# Side-chain replacements in a minibinder against a DUF4426 protein

The target is a DUF4426 domain-containing protein from Idiomarinaceae.

Target sequence: MNILKGLALTVICAGTMLLSTSTSAQETGQEQVQGGQYQNFGNWQVHYSAFPSTMLQPEVATRYNIRRSNARGLVNISVLDTAREDNPAQRVAIQGYALNSLGQRINLQFRRFVEEPAIYYISEVGHDNDDRLRFFITITQGDRNEELRFTHTFYR

Starting binder sequence: MIVEYEFEIPVLKGILVLLLPRLEELKSKSSKNPRFRIRVEKEGNNYIVRVTIEYEEEIDEELRRYIEDYLNVLRQLASSVRIRRRR

Structure prediction before any mutation:
């Protein structure tokens, strides 16, 4: 029984780090590496990403009511149903928090964005410079409940 | 050296739409080293984002770091990544 379905999350995070640094340096003319940050929960493929709010153009951030600052990151979640043709995006409820390196809790508030056929969720998260955040996110649909855990470091 | 990245990003994730305007801005305004080209095409259920970077001896480190930060975000979003290097 998988008490911590998130144990697979560690593998995904490690894969991400490997893709960003040393493995990309090898030369053979062409290579393919594993991309993406996602975790499978049965037929759900849960994609997640985190990046600085400053990667949005100011005009785009304003249009979507997202605050740009060097102390604010964005967390994105998308849930795809791989048991159906074309992996349709799912409407879900998402709750969660992050812990910073001092163990302080930062609550997340996810907003849903619908741009058919895409459905995705974004939360802002405050951070200090070079802060490694641990994310604890619960995704719910009806009686279904899945827990996603990952880490991300924000740099300024 | 020339490095070519190809990111395959599911359309259903949606978030790329918010990032594209910034990437297009960088593409159209870059006249410094490194030189780069960014192309985005929709193929079926995926966006194919192709980034070609030509590195030269004199490097604007700020621009290089900024581009590399964007590449890291694209890798987070992609289901697969192909990388080609050539002289």
């Amino acid at each position: 029984m998988n008490i911590l379905k998130g144990l697979a999350l560690t593998v995904i995070c490690a894969g991400t780090m490997l893709l960003s640094t040393s493995t990309s340096a090898q030369e053979t003319g062409q290579e393919q590496v594993q991309g993406g940050q996602y975790q499978n929960f049965g037929n759900w493929q849960v994609h997640y990403s985190a990046f600085p709010s400053t990667m949005l153009q100011p005009e785009v951030a304003t249009r979507y009511n997202i605050r740009r600052s060097n102390a604010r990151g964005l967390v994105n979640i998308s849930v795809l149903d791989t048991a159906r043709e074309d992996n349709p995006a799912q409407r879900v409820a998402i709750q969660g928090y992050a812990l910073n390196s001092l163990g302080q809790r930062i609550n997340l508030q996810f907003r849903r964005f619908v741009e058919e056929p895409a459905i995705y969720y974004i939360s802002e998260v405050g951070h200090d410079n070079d802060d490694r955040l641990r994310f604890f996110i619960t995704i719910t649909q009806g009686d279904r409940n899945e827990e996603l855990r990952f880490t991300h470091t924000f740099y300024r | 050296m020339i490095v070519e990245y190809e990111f395959e990003i599911p359309v259903l994730k949606g978030i790329l739409v918010l990032l594209l305007p910034r990437l297009e801005e960088l593409k159209s305004k870059s006249s410094k080293n490194p030189r780069f080209r960014i192309r985005v095409e929709k193929e079926g259920n995926n966006y194919i984002v192709r980034v070609t970077i030509e590195y030269e001896e004199e490097i604007d480190e700020e621009l290089r770091r900024y581009i590399e930060d964007y590449l890291n975000v694209l890798r987070q979003l992609a289901s697969s990544v192909r990388i080609r290097r050539r002289r």

All structures and changes in binding described here are computed predictions, unconfirmed by measurement.

## 1. Ser79Asn and Arg84Ile

What Ser79Asn and Arg84Ile do together is leave predicted binding about as it was. Both lie in the binder's fourth strand. Ser79 only grazes target Gly35, whereas asparagine forms a backbone hydrogen bond with it; Ile84 retains arginine's packing against target Gln30 and adds Glu27. The pose shifts, with binder Tyr66 reaching target Met55 and binder Pro21 leaving target Val60. These changes may offset one another, and the starting design remains the parent sequence, the best so far.

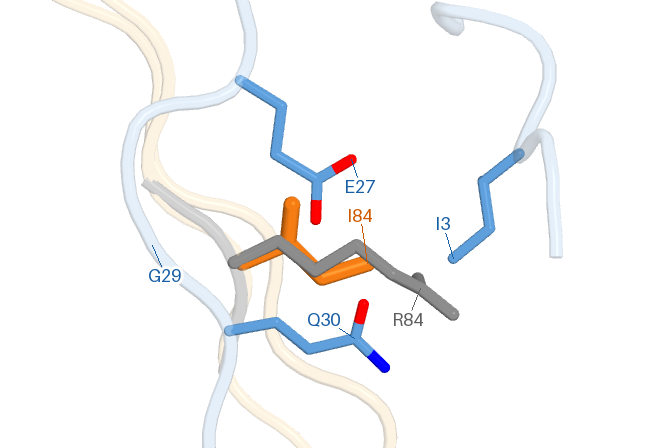
Arg84Ile near target Glu27 and Gln30, with the old binder overlaid on the new pose (old side chain gray, new orange, target residues blue). The close-ups each come from a single predicted structure, whose polar contacts are dashed; the text counts only contacts that most of the models share.

## 2. Arg75Val

With Arg75Val, the binder is predicted to be far looser than the parent sequence. Arg75, in the second helix, makes a backbone hydrogen bond with target Gly36, but the variant cannot be placed reliably on the target. Valine's β-branched side chain is poorly suited to helices and may disturb the geometry this bond requires.

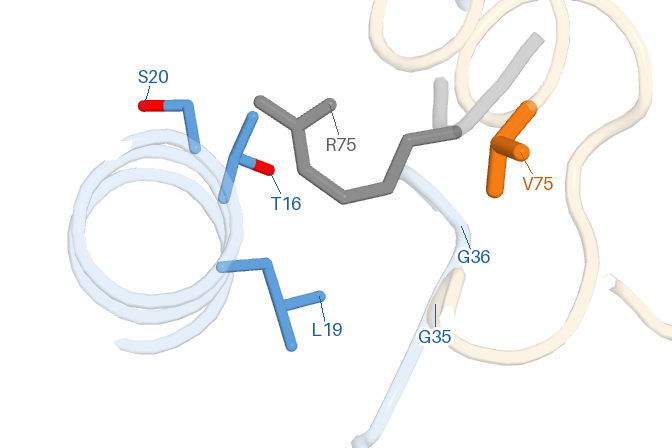
Arg75Val overlaid on the parent pose, near target Gly35 and Gly36.

## 3. Ala78Leu

Ala78Leu appears to impair predicted binding severely. Binder Ala78 sits in the loop before the fourth strand, pairing its backbone with target Gly36. The leucine variant yields no dependable arrangement of the complex, so crowding by the larger side chain is only an inference.

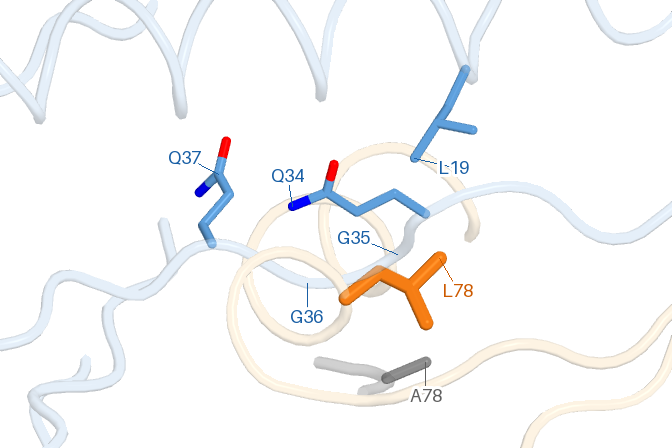
Ala78Leu overlaid on the parent pose, beside target Gly35, Gly36 and Gln37.

## 4. Arg85Ile

The computed effect of Arg85Ile is to leave binding essentially unchanged. Both residues form the same backbone hydrogen bond from the fourth strand to target Gly29, which suggests that the side chain matters little. The pose shifts and binder Arg75 and Gln76 lose their backbone bonds to target Gly36 and Gln37, without evident cost. The replacement is not retained.

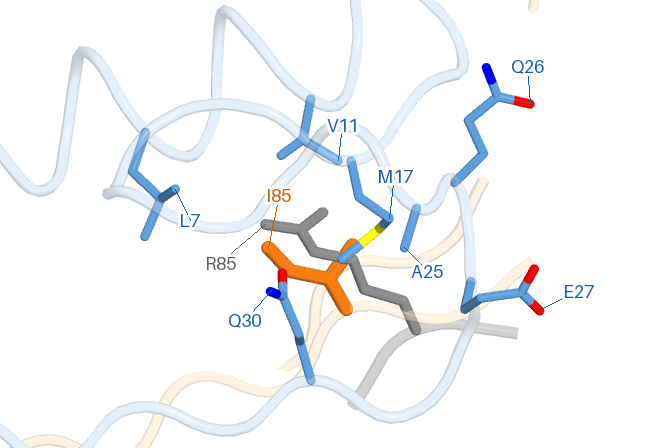
Arg85Ile with target Gln26, Glu27 and Gln30.

## 5. Arg22Met and Ala78Lys

With Arg22Met and Ala78Lys, binding is expected to be much weaker than that of the parent sequence. Arg22, in the first helix, rests against target Gln57 near the like charge of target Arg68, while binder Ala78 bonds to target Gly36. Methionine would remove that repulsion, but the variant's placement is too uncertain to reveal new contacts. Neither replacement is isolated, although round 3 casts suspicion on the larger residue at position 78.

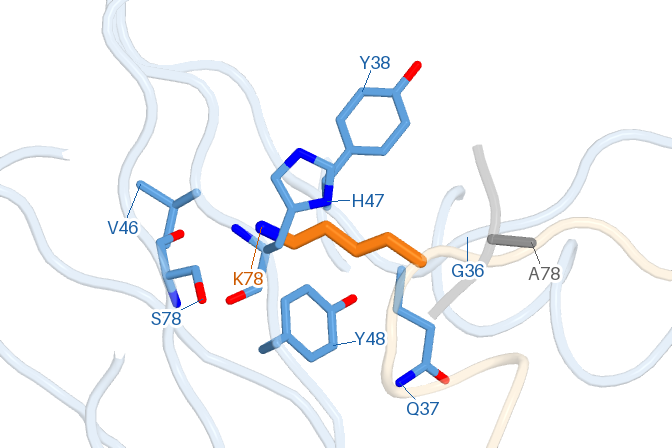
Ala78Lys overlaid on the parent pose, near target Gly36, Gln37 and His47.

## 6. Tyr70Glu

Tyr70Glu appears to weaken binding in the model. From the second helix, Tyr70 lies against target Met55 and donates a hydrogen bond to its backbone; glutamate scarcely reaches it. The pose also moves, and binder Gln76 stops packing against target Gln37. A plausible reading is that a carboxylate is a poor neighbour for the nonpolar methionine.

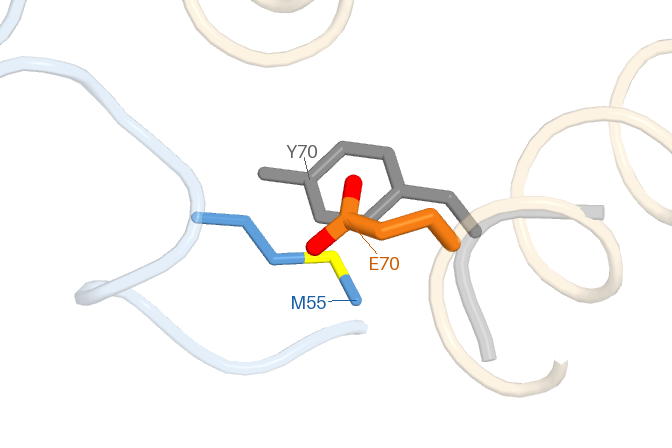
Tyr70Glu beside target Met55, with the old binder overlaid on the new pose.

## 7. Ala78Gln and Val81Tyr

What Ala78Gln and Val81Tyr do is sharply reduce predicted binding. In the parent sequence, Ala78 bonds to target Gly36, and Val81, in the fourth strand, meets target Val33 through both backbone pairing and nonpolar contact. No trustworthy pose emerges for the variant. Both replacements add bulk where the backbones run close together, and either could be responsible.

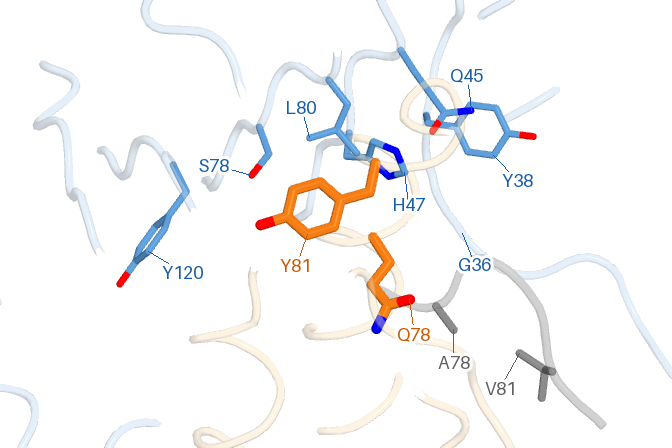
Ala78Gln and Val81Tyr overlaid on the parent pose, near target Gly36, Tyr38 and His47.

## 8. Asn45Gly

With Asn45Gly, predicted binding is on par with the parent sequence. This binder loop residue gives up a hydrogen bond to target Asp86, and glycine makes no lasting contact. The bond seems dispensable, perhaps because water can satisfy the aspartate equally well. The parent sequence is kept.

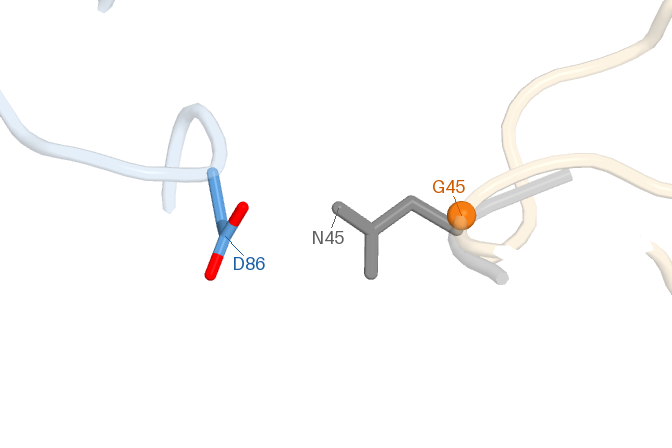
Asn45Gly with target Asp86.

## 9. Pro21Thr

Pro21Thr appears to impair modelled binding. Pro21, in the first helix, fits against target Gln57 and Val60. Threonine keeps the Gln57 contact and adds a hydrogen bond to it, but leaves Val60. As the pose shifts, binder Lys13 loses its backbone hydrogen bond to target Ser78, and binder Ile15 parts from target Ile122. The new polar bond apparently cannot repay these losses.

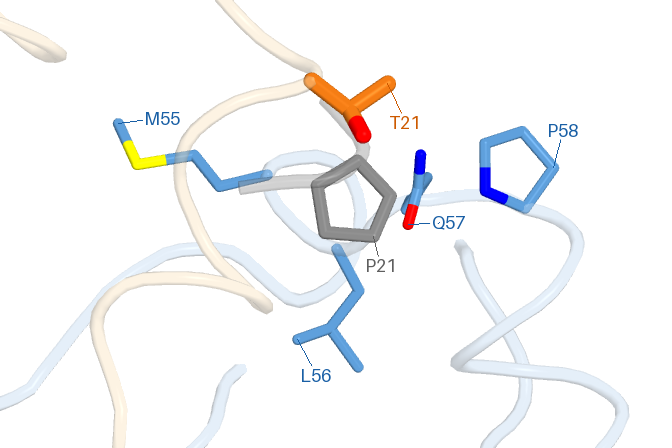
Pro21Thr near target Leu56, Gln57 and Pro58, with the old binder overlaid on the new pose.

## 10. Gln76Phe

The predicted effect of Gln76Phe is to reduce binding. Gln76, in the binder's second helix, hydrogen-bonds to target Gln37 through both backbone and side chain, bonds to the backbone of target Ala50, and packs against Gln37 and Ser49. Phenylalanine merely brushes target Gly36, Gln37 and Ser49. Its ring cannot reproduce the amide's hydrogen bonds, a loss that probably outweighs a new contact between binder Arg22 and target Met55.

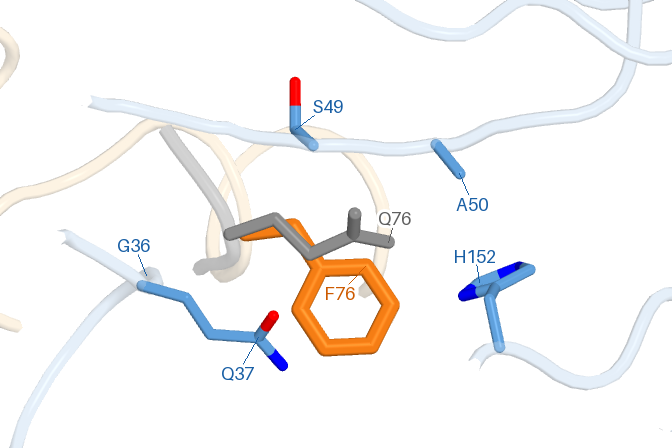
Gln76Phe with target Gln37, Ser49 and Ala50.

## 11. Ala78Asn

With Ala78Asn, the binder is computed to be far looser than the parent sequence. The complex becomes too uncertain to show whether the loop's backbone bond to target Gly36 survives. Since polar asparagine and nonpolar leucine each fare badly alone, size is a likelier cause than polarity.

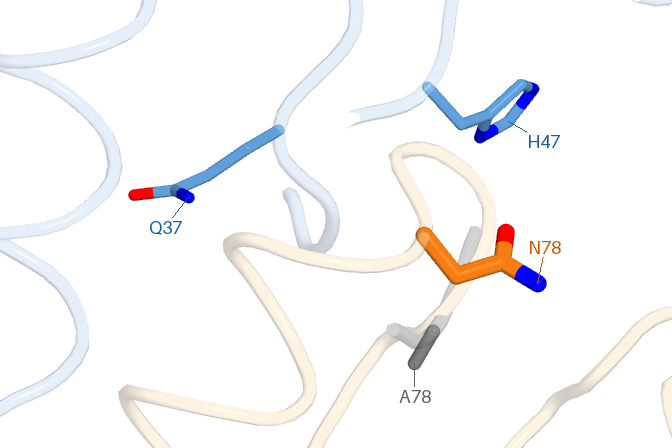
Ala78Asn overlaid on the parent pose, near target Gln37 and His47.

## 12. Arg84Lys

Arg84Lys appears to have no appreciable effect on predicted binding. The positive charge is preserved, and in a shifted pose this fourth-strand residue packs against target Glu27 instead of Gln30. Together with round 1, this suggests a permissive position. The replacement is not carried forward.

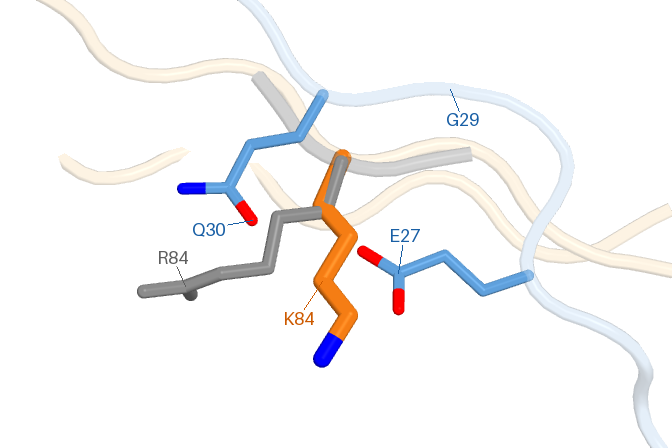
Arg84Lys near target Glu27 and Gln30, with the old binder overlaid on the new pose.

## 13. Lys13Ile

What Lys13Ile does is strengthen predicted binding. In the loop before the first helix, isoleucine gives up lysine's hydrogen bond to target His47 but preserves the packing against target His47 and Ser78 and the backbone hydrogen bond to Ser78. A compact hydrocarbon may suit this face of the target's strands better than a flexible, charged side chain that is costly to remove from water. This variant becomes the parent sequence.

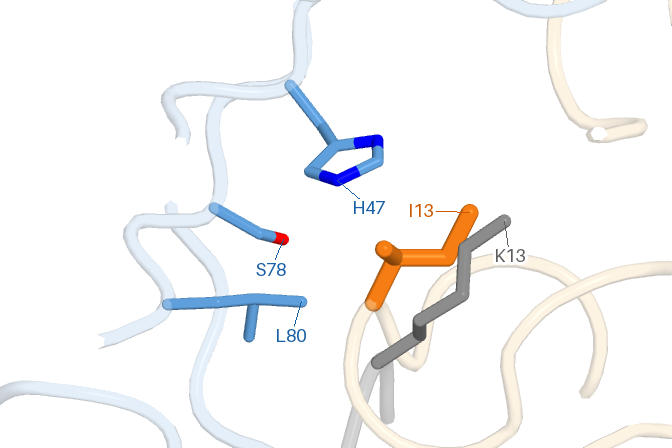
Lys13Ile with target His47, Ser78 and Leu80.

## 14. Ile15Leu and Ala78Asn

With Ile15Leu and Ala78Asn, binding is expected to fall far below that of the new parent sequence. Ile15, in the first helix, nestles among target Phe51, Asn76, Tyr120 and Ile122, and binder Ala78 bonds to target Gly36. The variant has no reliable pose. Ala78Asn was already very damaging alone, so this round says little about leucine at position 15.

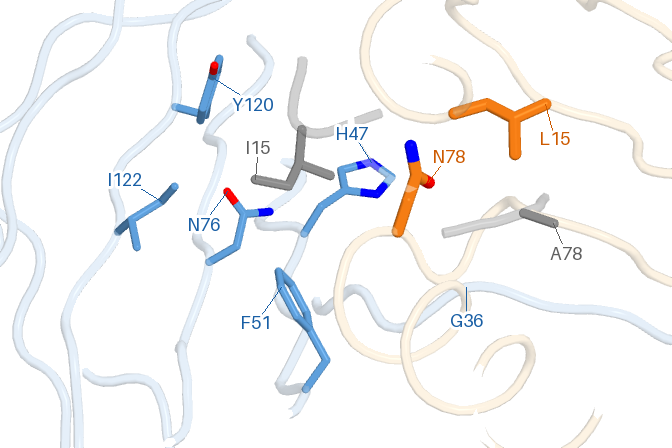
Ile15Leu and Ala78Asn overlaid on the parent pose, with target Gly36, Phe51, Tyr120 and Ile122.

## 15. Ile13Tyr

Ile13Tyr appears to impair computed binding greatly. Tyrosine packs against target His47 and restores a hydrogen bond to it, but the binder loop loses both its packing and its backbone bond to target Ser78. Binder Leu19 gains contact with target Phe51, without rescuing the design. Lysine and isoleucine both maintain the Ser78 contacts, suggesting that the bulky ring displaces an anchor more valuable than the His47 bond.

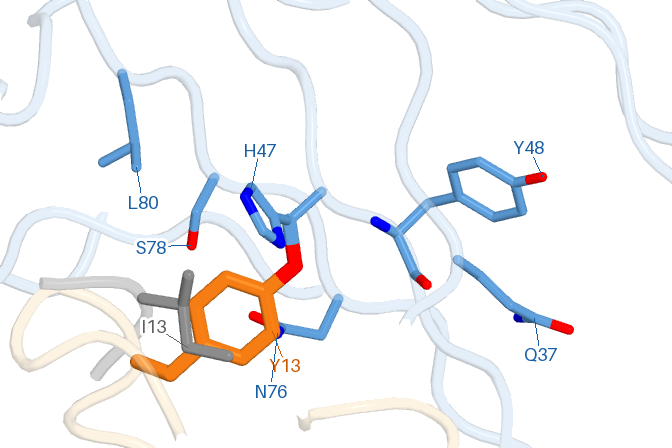
Ile13Tyr with target His47, Asn76, Ser78 and Leu80.

## 16. Tyr70Ile and Asn72Arg

The joint effect of Tyr70Ile and Asn72Arg, both in the second helix, is to improve predicted binding. Tyr70 packs against target Met55, which isoleucine only skims, and neither residue at position 72 holds a steady target contact. These local contacts do not explain the gain. Elsewhere, binder Arg22 acquires a hydrogen bond to the backbone of target Met55, which may contribute. Neither replacement can be credited separately, and both enter the parent sequence.

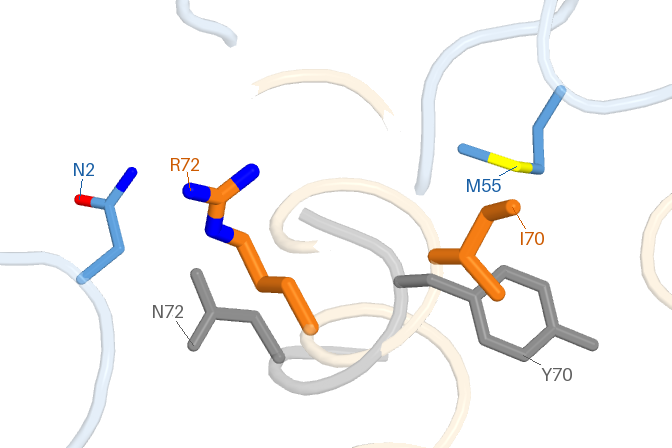
Tyr70Ile and Asn72Arg with target Asn2 and Met55.

## 17. Ile83Asn

With Ile83Asn, the binder is predicted to be much looser than the parent sequence. Ile83, in the fourth strand, pairs its backbone with target Gln32, whereas asparagine keeps no stable contact. The pose shifts: binder Leu12 and Ile13 lose packing against target Pro88 and Ser78, respectively, and binder Pro21 loses its backbone bond to target Gln57. Asparagine favours strands less than isoleucine does and may unsettle the pairing that orients the binder.

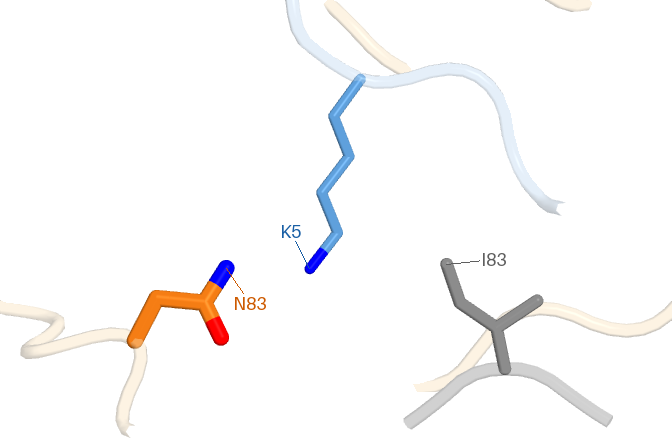
Ile83Asn near target Lys5, with the old binder overlaid on the new pose.

## The final design and what the predictions favour

The best design comes from round 16 and carries Lys13Ile, Tyr70Ile and Asn72Arg. It is predicted to bind far better than the starting design, through a confidently modelled interface.

Final binder sequence: MIVEYEFEIPVLIGILVLLLPRLEELKSKSSKNPRFRIRVEKEGNNYIVRVTIEYEEEIDEELRRYIEDILRVLRQLASSVRIRRRR

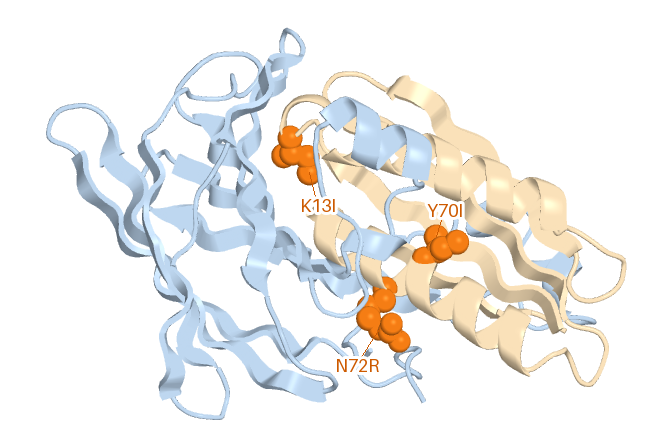
The final complex, with the target pale blue, the binder pale orange and the side chains that differ from the start as orange spheres.

The predictions favour nonpolar side chains against the target's strands. The clearest case is isoleucine at binder position 13, which meets target His47, Ser78 and Leu80 while keeping its backbone bond to Ser78. Binder Ile15, Leu18 and Val73 extend the hydrophobic contact across target Phe51, Met55, Val60, Tyr64, Tyr120 and Ile122, although none is tested alone. Proline is preferred to threonine at binder position 21, and the Ile70–Arg72 pair is favoured for reasons that remain uncertain.

Polar contacts are favoured at binder Gln76, whose amide links target Gln37 and Ala50, and along the fourth strand, whose backbone pairs with the target between Gln30 and Gly36. That pairing seems to need a small residue, alanine, at binder position 78 and a strand-forming one such as isoleucine at 83. Binder positions 45, 79, 84 and 85 tolerate the replacements tried.

The predictions argue against enlarging binder Ala78, and against tyrosine at 13, glutamate at 70, valine at 75, phenylalanine at 76 and asparagine at 83. They also disfavour gaining a side-chain hydrogen bond at the expense of established packing and backbone bonds.